User: The target is large ribosomal subunit protein bL17 from Prochlorococcus marinus, and the binder is an antibody Fv.

Target sequence: MRHQCRVPKLGRPTDQRKAMLRGLTTQLIREGRVTTTKARAKALRDEAERMITLAKNGSLASRRRAIGYIYDKQLVHALFDKAQDRYGDRQGGYTRIIRTVPRRGDNAEMAIIELV

Starting design: VH: QVQLVESGGGVVRPGRSLRLSCAASGFKFSNSNMNWVRQAPGKGLEWVAYINHFGITKYYRDSVKGRFTISRDDSKNTLYLQMNSLRTEDTAVYYCARLQREKDIDGGGDDDEDVWGLGTTVTVSS VL: DIVMTQSPLSLSVTPGEPASISCRSSQSDDDGDLANLIDWYLQKPGHSPQLLIYLVSNRASGVPDRFSGSGSGTEYTLKISRVEAEDVGVYYCMQDVGNRYTFGQGTKLEIK

Where does the antibody sit?

Advisor: It covers helical target residues around I29 to E31 and Q74 to R86, neighbouring strands carrying R33, R96 and I112, and the loop around R103. Numbering runs sequentially along each chain, without an antibody numbering scheme. Binder residues are marked heavy or light, and all others belong to the target. Every structure and binding outcome here is a computational estimate, and none has been measured.

User: In the first round, is the antibody a worse binder after heavy N33→H?

Advisor: Yes, it is predicted to bind far worse. Heavy N33, in CDR-H1, hydrogen bonds to the backbone of E31, and with histidine there is no reliable model of the complex. The larger ring probably cannot reproduce the short amide's bonding geometry. The starting design remains the current lead.

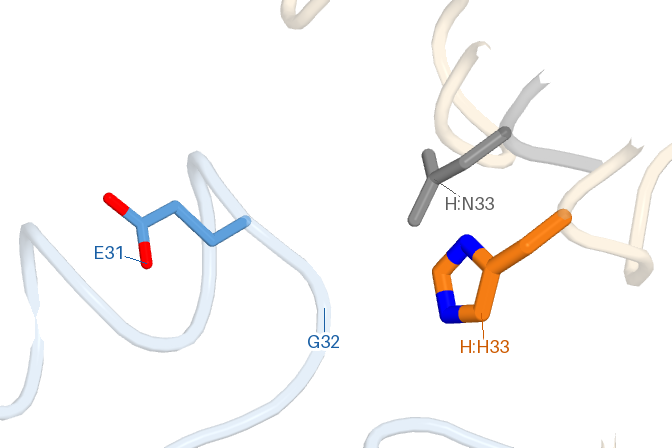
Heavy N33→H beside target E31 and G32, with the old side chain gray, the new one orange and target residues blue. Dashes in these pictures mark polar contacts in a single prediction; the text goes by what most predictions agree on, which may be fewer bonds.

User: How would you classify heavy I105→L/light N99→L: affinity-enhancing, affinity-reducing or neutral?

Advisor: Affinity-reducing, by prediction, so both are dropped. Heavy I105 in CDR-H3 only grazes I98, while light N99 in CDR-L3 hydrogen bonds to E31. Leucine's side chain cannot make that bond, but the variant's placement is uncertain and neither substitution can be blamed alone.

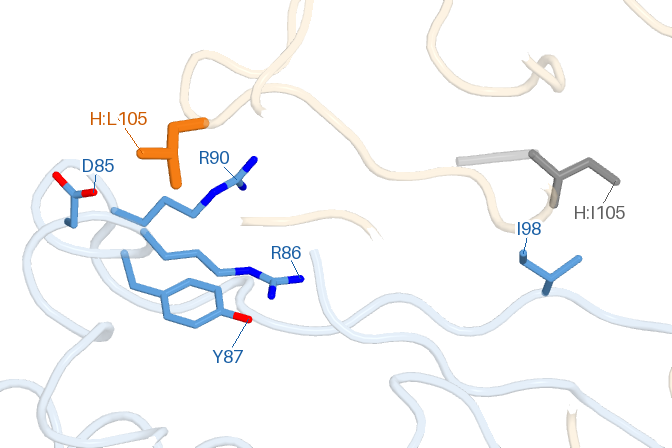
Heavy I105→L, with the variant laid onto the earlier pose, near target R86, R90 and I98.

User: Would heavy H53→Y hurt how the antibody sticks?

Advisor: Yes, it is predicted to hurt. Heavy H53 in CDR-H2 hydrogen bonds to R86 and the backbone of I29, and its own backbone bonds to K82. The tyrosine variant has no dependable pose. Its longer side chain may not fit this polar network, and histidine stays.

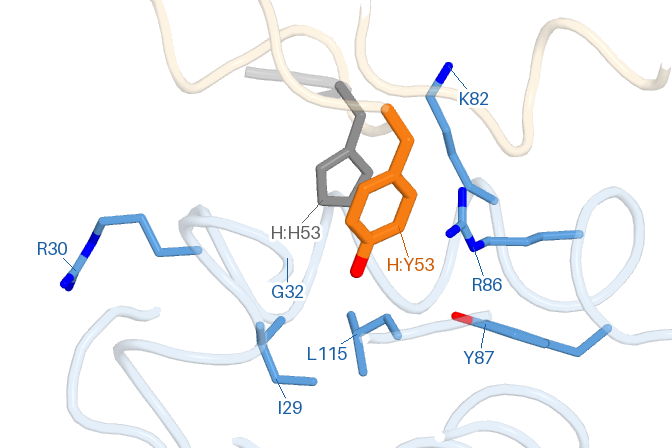
Heavy H53→Y among target I29, R30, K82 and R86.

User: Does heavy N33→H/heavy F54→Y make a worse binder than the current lead?

Advisor: Yes, computed binding is far worse, and the pair is discarded. Heavy F54 in CDR-H2 nestles against I29, A78, L79 and K82, a largely nonpolar patch where a hydroxyl could be awkward. However, the new contacts are unresolved, and heavy N33→H is already very damaging alone, so tyrosine's own effect is unknown.

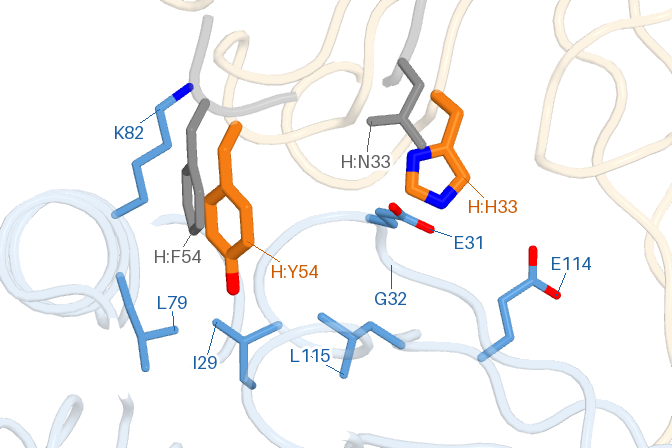
Heavy N33→H/heavy F54→Y near target I29, E31, L79 and K82.

User: Which class does heavy R101→Y fall into?

Advisor: It is modelled as affinity-enhancing and becomes the current lead. In CDR-H3, heavy R101 only brushes E114, and the tyrosine lightly touches R33 and E114. Elsewhere, light D29 gains contact with R104, while heavy Y59 loses its hydrogen bond to E31. Removing a positive charge near R33 may help, though such faint contacts do not settle the reason.

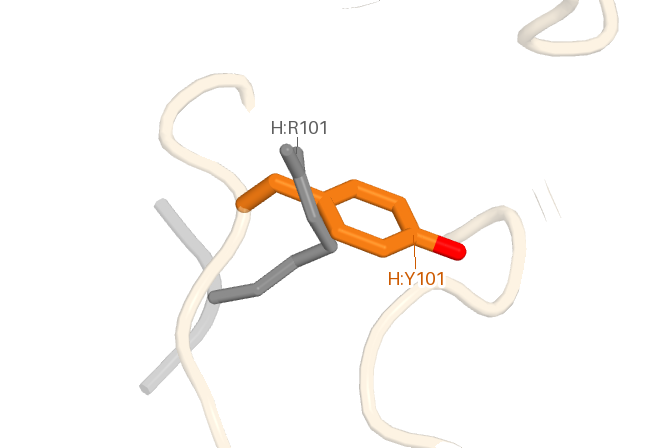
Heavy R101→Y, with no target residue close enough to be drawn.

User: Would heavy N31→S weaken this lead's hold?

Advisor: Yes, it is expected to weaken it greatly, so it is not kept. Heavy N31 in CDR-H1 rests against R86, and the serine variant cannot be placed with confidence. Serine may be too short to support the arginine.

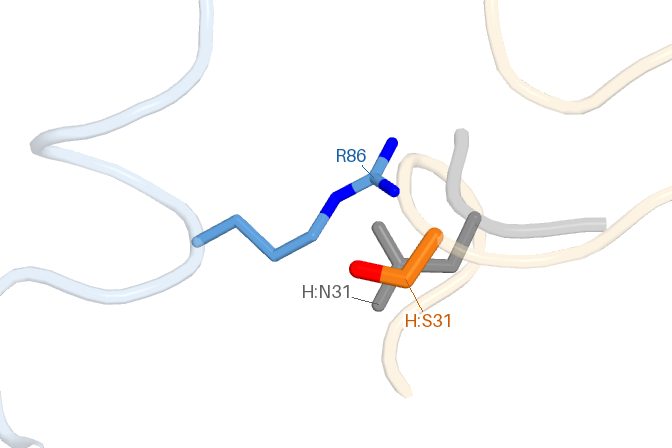
Heavy N31→S beside target R86.

User: Is binding worse after light N99→F?

Advisor: No, predicted binding is better. The hydrogen bond to E31 gives way to a ring lying against E31 and R33. Heavy Y59 regains its bond to E31, although heavy Q100 loses contact with R33 and light D29 with R104. A flat aromatic face plausibly suits the carbon stretches of those charged side chains. The current lead now carries heavy R101→Y/light N99→F.

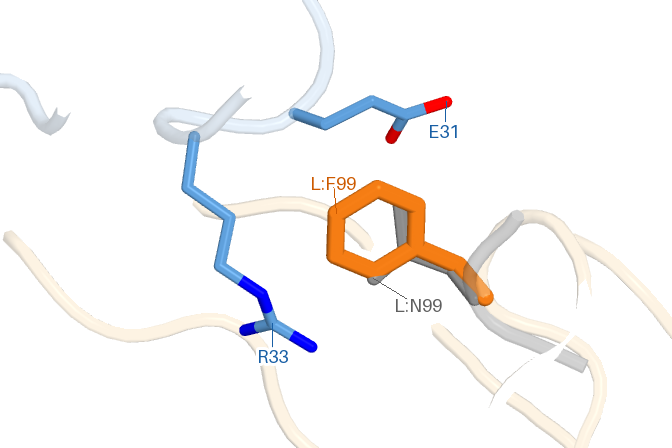
Light N99→F beside target E31 and R33.

User: On this lead, how would you classify heavy N31→S?

Advisor: Affinity-reducing in the model, though less severely than before. Serine scarcely reaches R86, while heavy S30, heavy H53 and heavy F54 pick up contacts with that arginine. These apparently do not replace what asparagine provides, so asparagine stays.

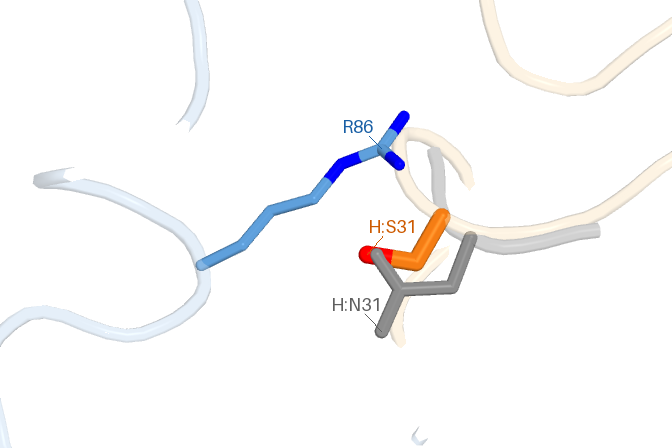
Heavy N31→S next to target R86.

User: Would heavy H53→I hurt binding?

Advisor: Yes, a large loss is predicted, and the lead is unchanged. No trustworthy pose emerges, but isoleucine cannot make histidine's side-chain bonds to I29 and R86. Since tyrosine also loses, the position seems to need a compact ring with correctly placed polar atoms.

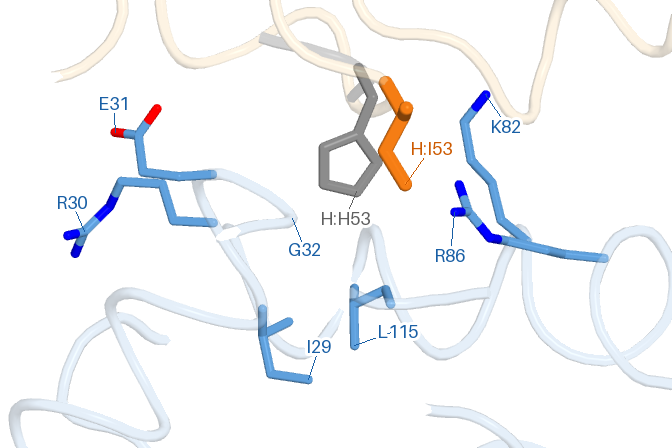
Heavy H53→I among target I29, E31, K82 and R86.

User: Is the antibody a worse binder with heavy I56→Y?

Advisor: Yes, far worse by prediction, so isoleucine stays. Heavy I56 in CDR-H2 leans on Q74. Tyrosine contacts Q74 and L75 and hydrogen bonds to D72 and the backbone of L75. These additions do not explain the loss. Accommodating the ring or stripping water from its hydroxyl might cost more than the bonds return.

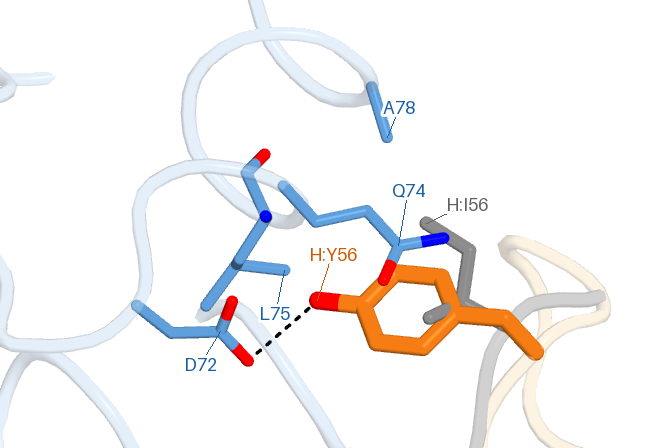
Heavy I56→Y near target D72, Q74, L75 and A78.

User: Is light G32→D/light L34→N enhancing, reducing or neutral?

Advisor: It is computed to enhance affinity, and both substitutions join the current lead. In CDR-L1, light G32 makes a backbone hydrogen bond to R103, whereas aspartate only skims that residue. Light position 34 has no stable target contact before or after. Negative charge may suit this arginine-rich target loop, but the contacts do not explain the gain, and neither substitution is isolated.

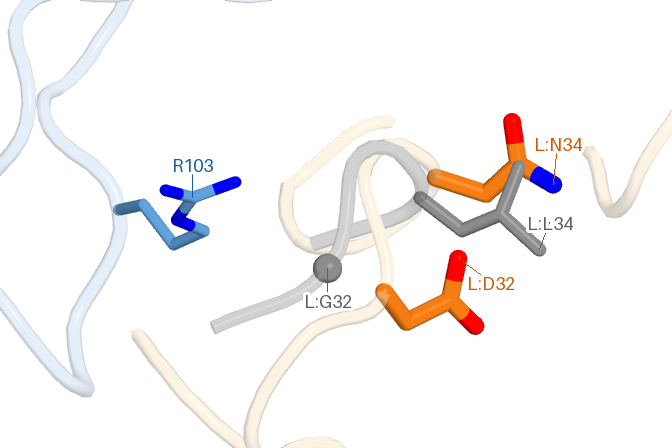
Light G32→D/light L34→N near target R103.

User: Would light A35→V hurt how it sticks?

Advisor: Yes, it is predicted to hurt, and alanine stays. Light A35 in CDR-L1 has no lasting contact, while valine reaches T35 and M110. Heavy Y50 gains a hydrogen bond to E31, heavy I105 a contact with V116, and light D33 a salt bridge to R40. However, heavy Y101 loses the packing it has by now against R33, as does light N36 against V101. The extra bulk may shift the interface unfavorably.

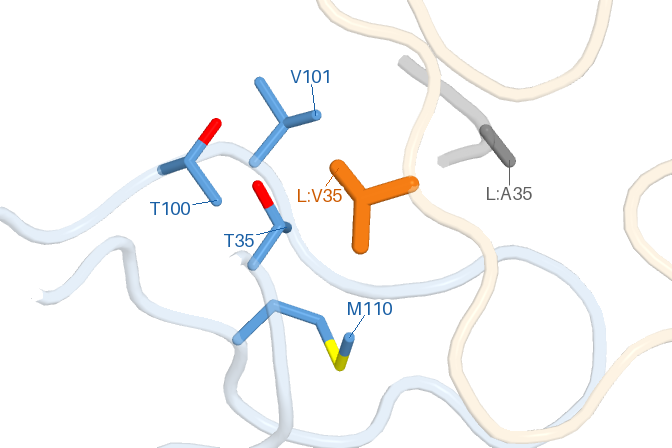
Light A35→V among target T35, T100, V101 and M110.

User: Does heavy D110→S bind worse than the current lead?

Advisor: No, predicted binding is about the same, and it is not adopted. Neither side chain at this CDR-H3 position steadily touches the target, which probably explains the tolerance. Heavy Y101 loses its packing against R33 here too, so that loss alone is unlikely to explain the previous round.

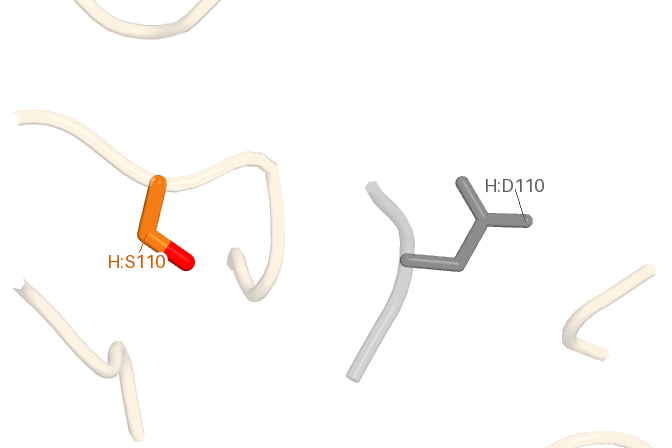
Heavy D110→S, with the old binder laid onto the new pose and no target residue close enough to be drawn.

User: How does heavy N31→S/heavy F54→L classify?

Advisor: As strongly affinity-reducing in the predictions, so neither is kept. Serine again hardly meets R86, and leucine retains A78 but gives up I29, L79 and K82. A new hydrogen bond from heavy Y50 to E31 apparently cannot make up for the thinner packing.

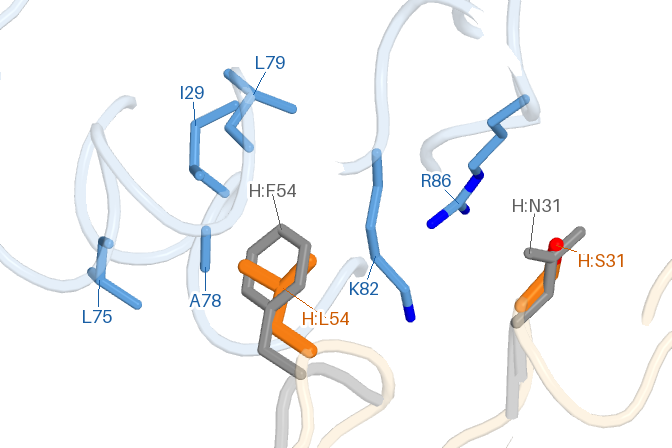
Heavy N31→S/heavy F54→L near target I29, A78, L79, K82 and R86.

User: Would heavy F54→L hurt on its own?

Advisor: Yes, it is expected to hurt, though less than the pair, and phenylalanine stays. Leucine again holds only A78, suggesting that the patch needs the ring's breadth as well as its hydrophobicity. The milder loss also implies that heavy N31→S adds harm in the pair.

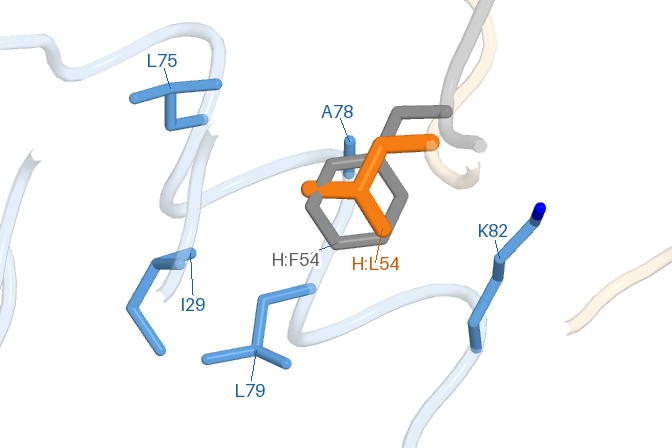
Heavy F54→L among target I29, L75, A78, L79 and K82.

User: Is the antibody a worse binder after heavy G109→S?

Advisor: No, it is modelled to bind about the same, so the lead stands. Neither glycine nor serine at this CDR-H3 position keeps contact with the target, and the loop seems to have room for a small side chain.

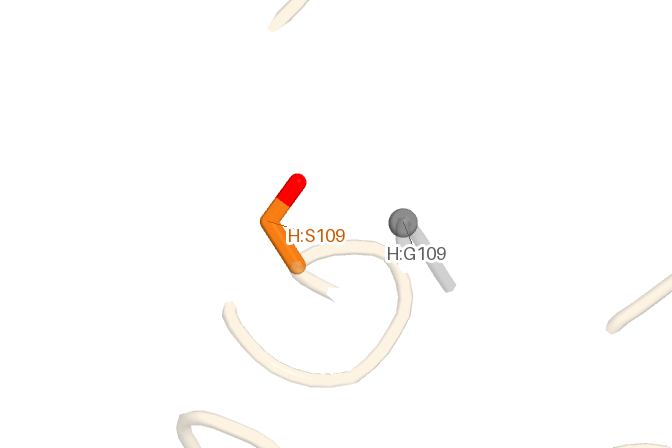
Heavy G109→S, with the old binder laid onto the new pose and no target residue near enough to be drawn.

User: Which design comes out best overall?

Advisor: The one carrying heavy R101→Y/light G32→D/light L34→N/light N99→F. It is predicted to bind far better than the start, with a confidently modelled interface.

Final design: VH: QVQLVESGGGVVRPGRSLRLSCAASGFKFSNSNMNWVRQAPGKGLEWVAYINHFGITKYYRDSVKGRFTISRDDSKNTLYLQMNSLRTEDTAVYYCARLQYEKDIDGGGDDDEDVWGLGTTVTVSS VL: DIVMTQSPLSLSVTPGEPASISCRSSQSDDDDDNANLIDWYLQKPGHSPQLLIYLVSNRASGVPDRFSGSGSGTEYTLKISRVEAEDVGVYYCMQDVGFRYTFGQGTKLEIK

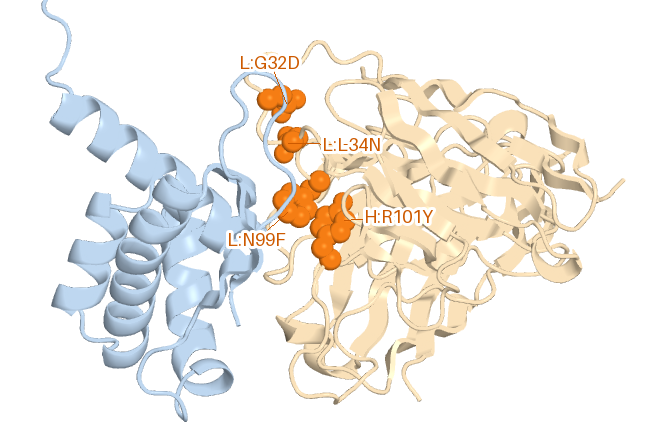
The whole final complex, with the target pale blue, the binder pale orange and side chains that differ from the start as orange spheres.

User: What does this target want from a binder?

Advisor: The predictions favor a closely fitted core in CDR-H1 and CDR-H2. That means asparagine at heavy 31 against R86 and at heavy 33 for the E31 backbone, histidine at heavy 53 linking I29 and R86, a broad nonpolar ring at heavy 54, and isoleucine over tyrosine at heavy 56.

Around R33 they favor aromatic side chains at heavy 101 and light 99, alongside the salt bridge from light D96. Heavy K28, heavy D74 and heavy E102 pair with D85, K82 and R96 respectively, though no round tests these salt bridges. In CDR-L1, they favor light D32 and light N34 as a pair, with a small residue at light 35.

They disfavor shortening heavy 31 or 54, disturbing the hydrogen bonds at heavy 33 or 53, and adding bulk at heavy 56 or light 35, even when it creates new contacts. Serine at heavy 109 or 110 makes little predicted difference.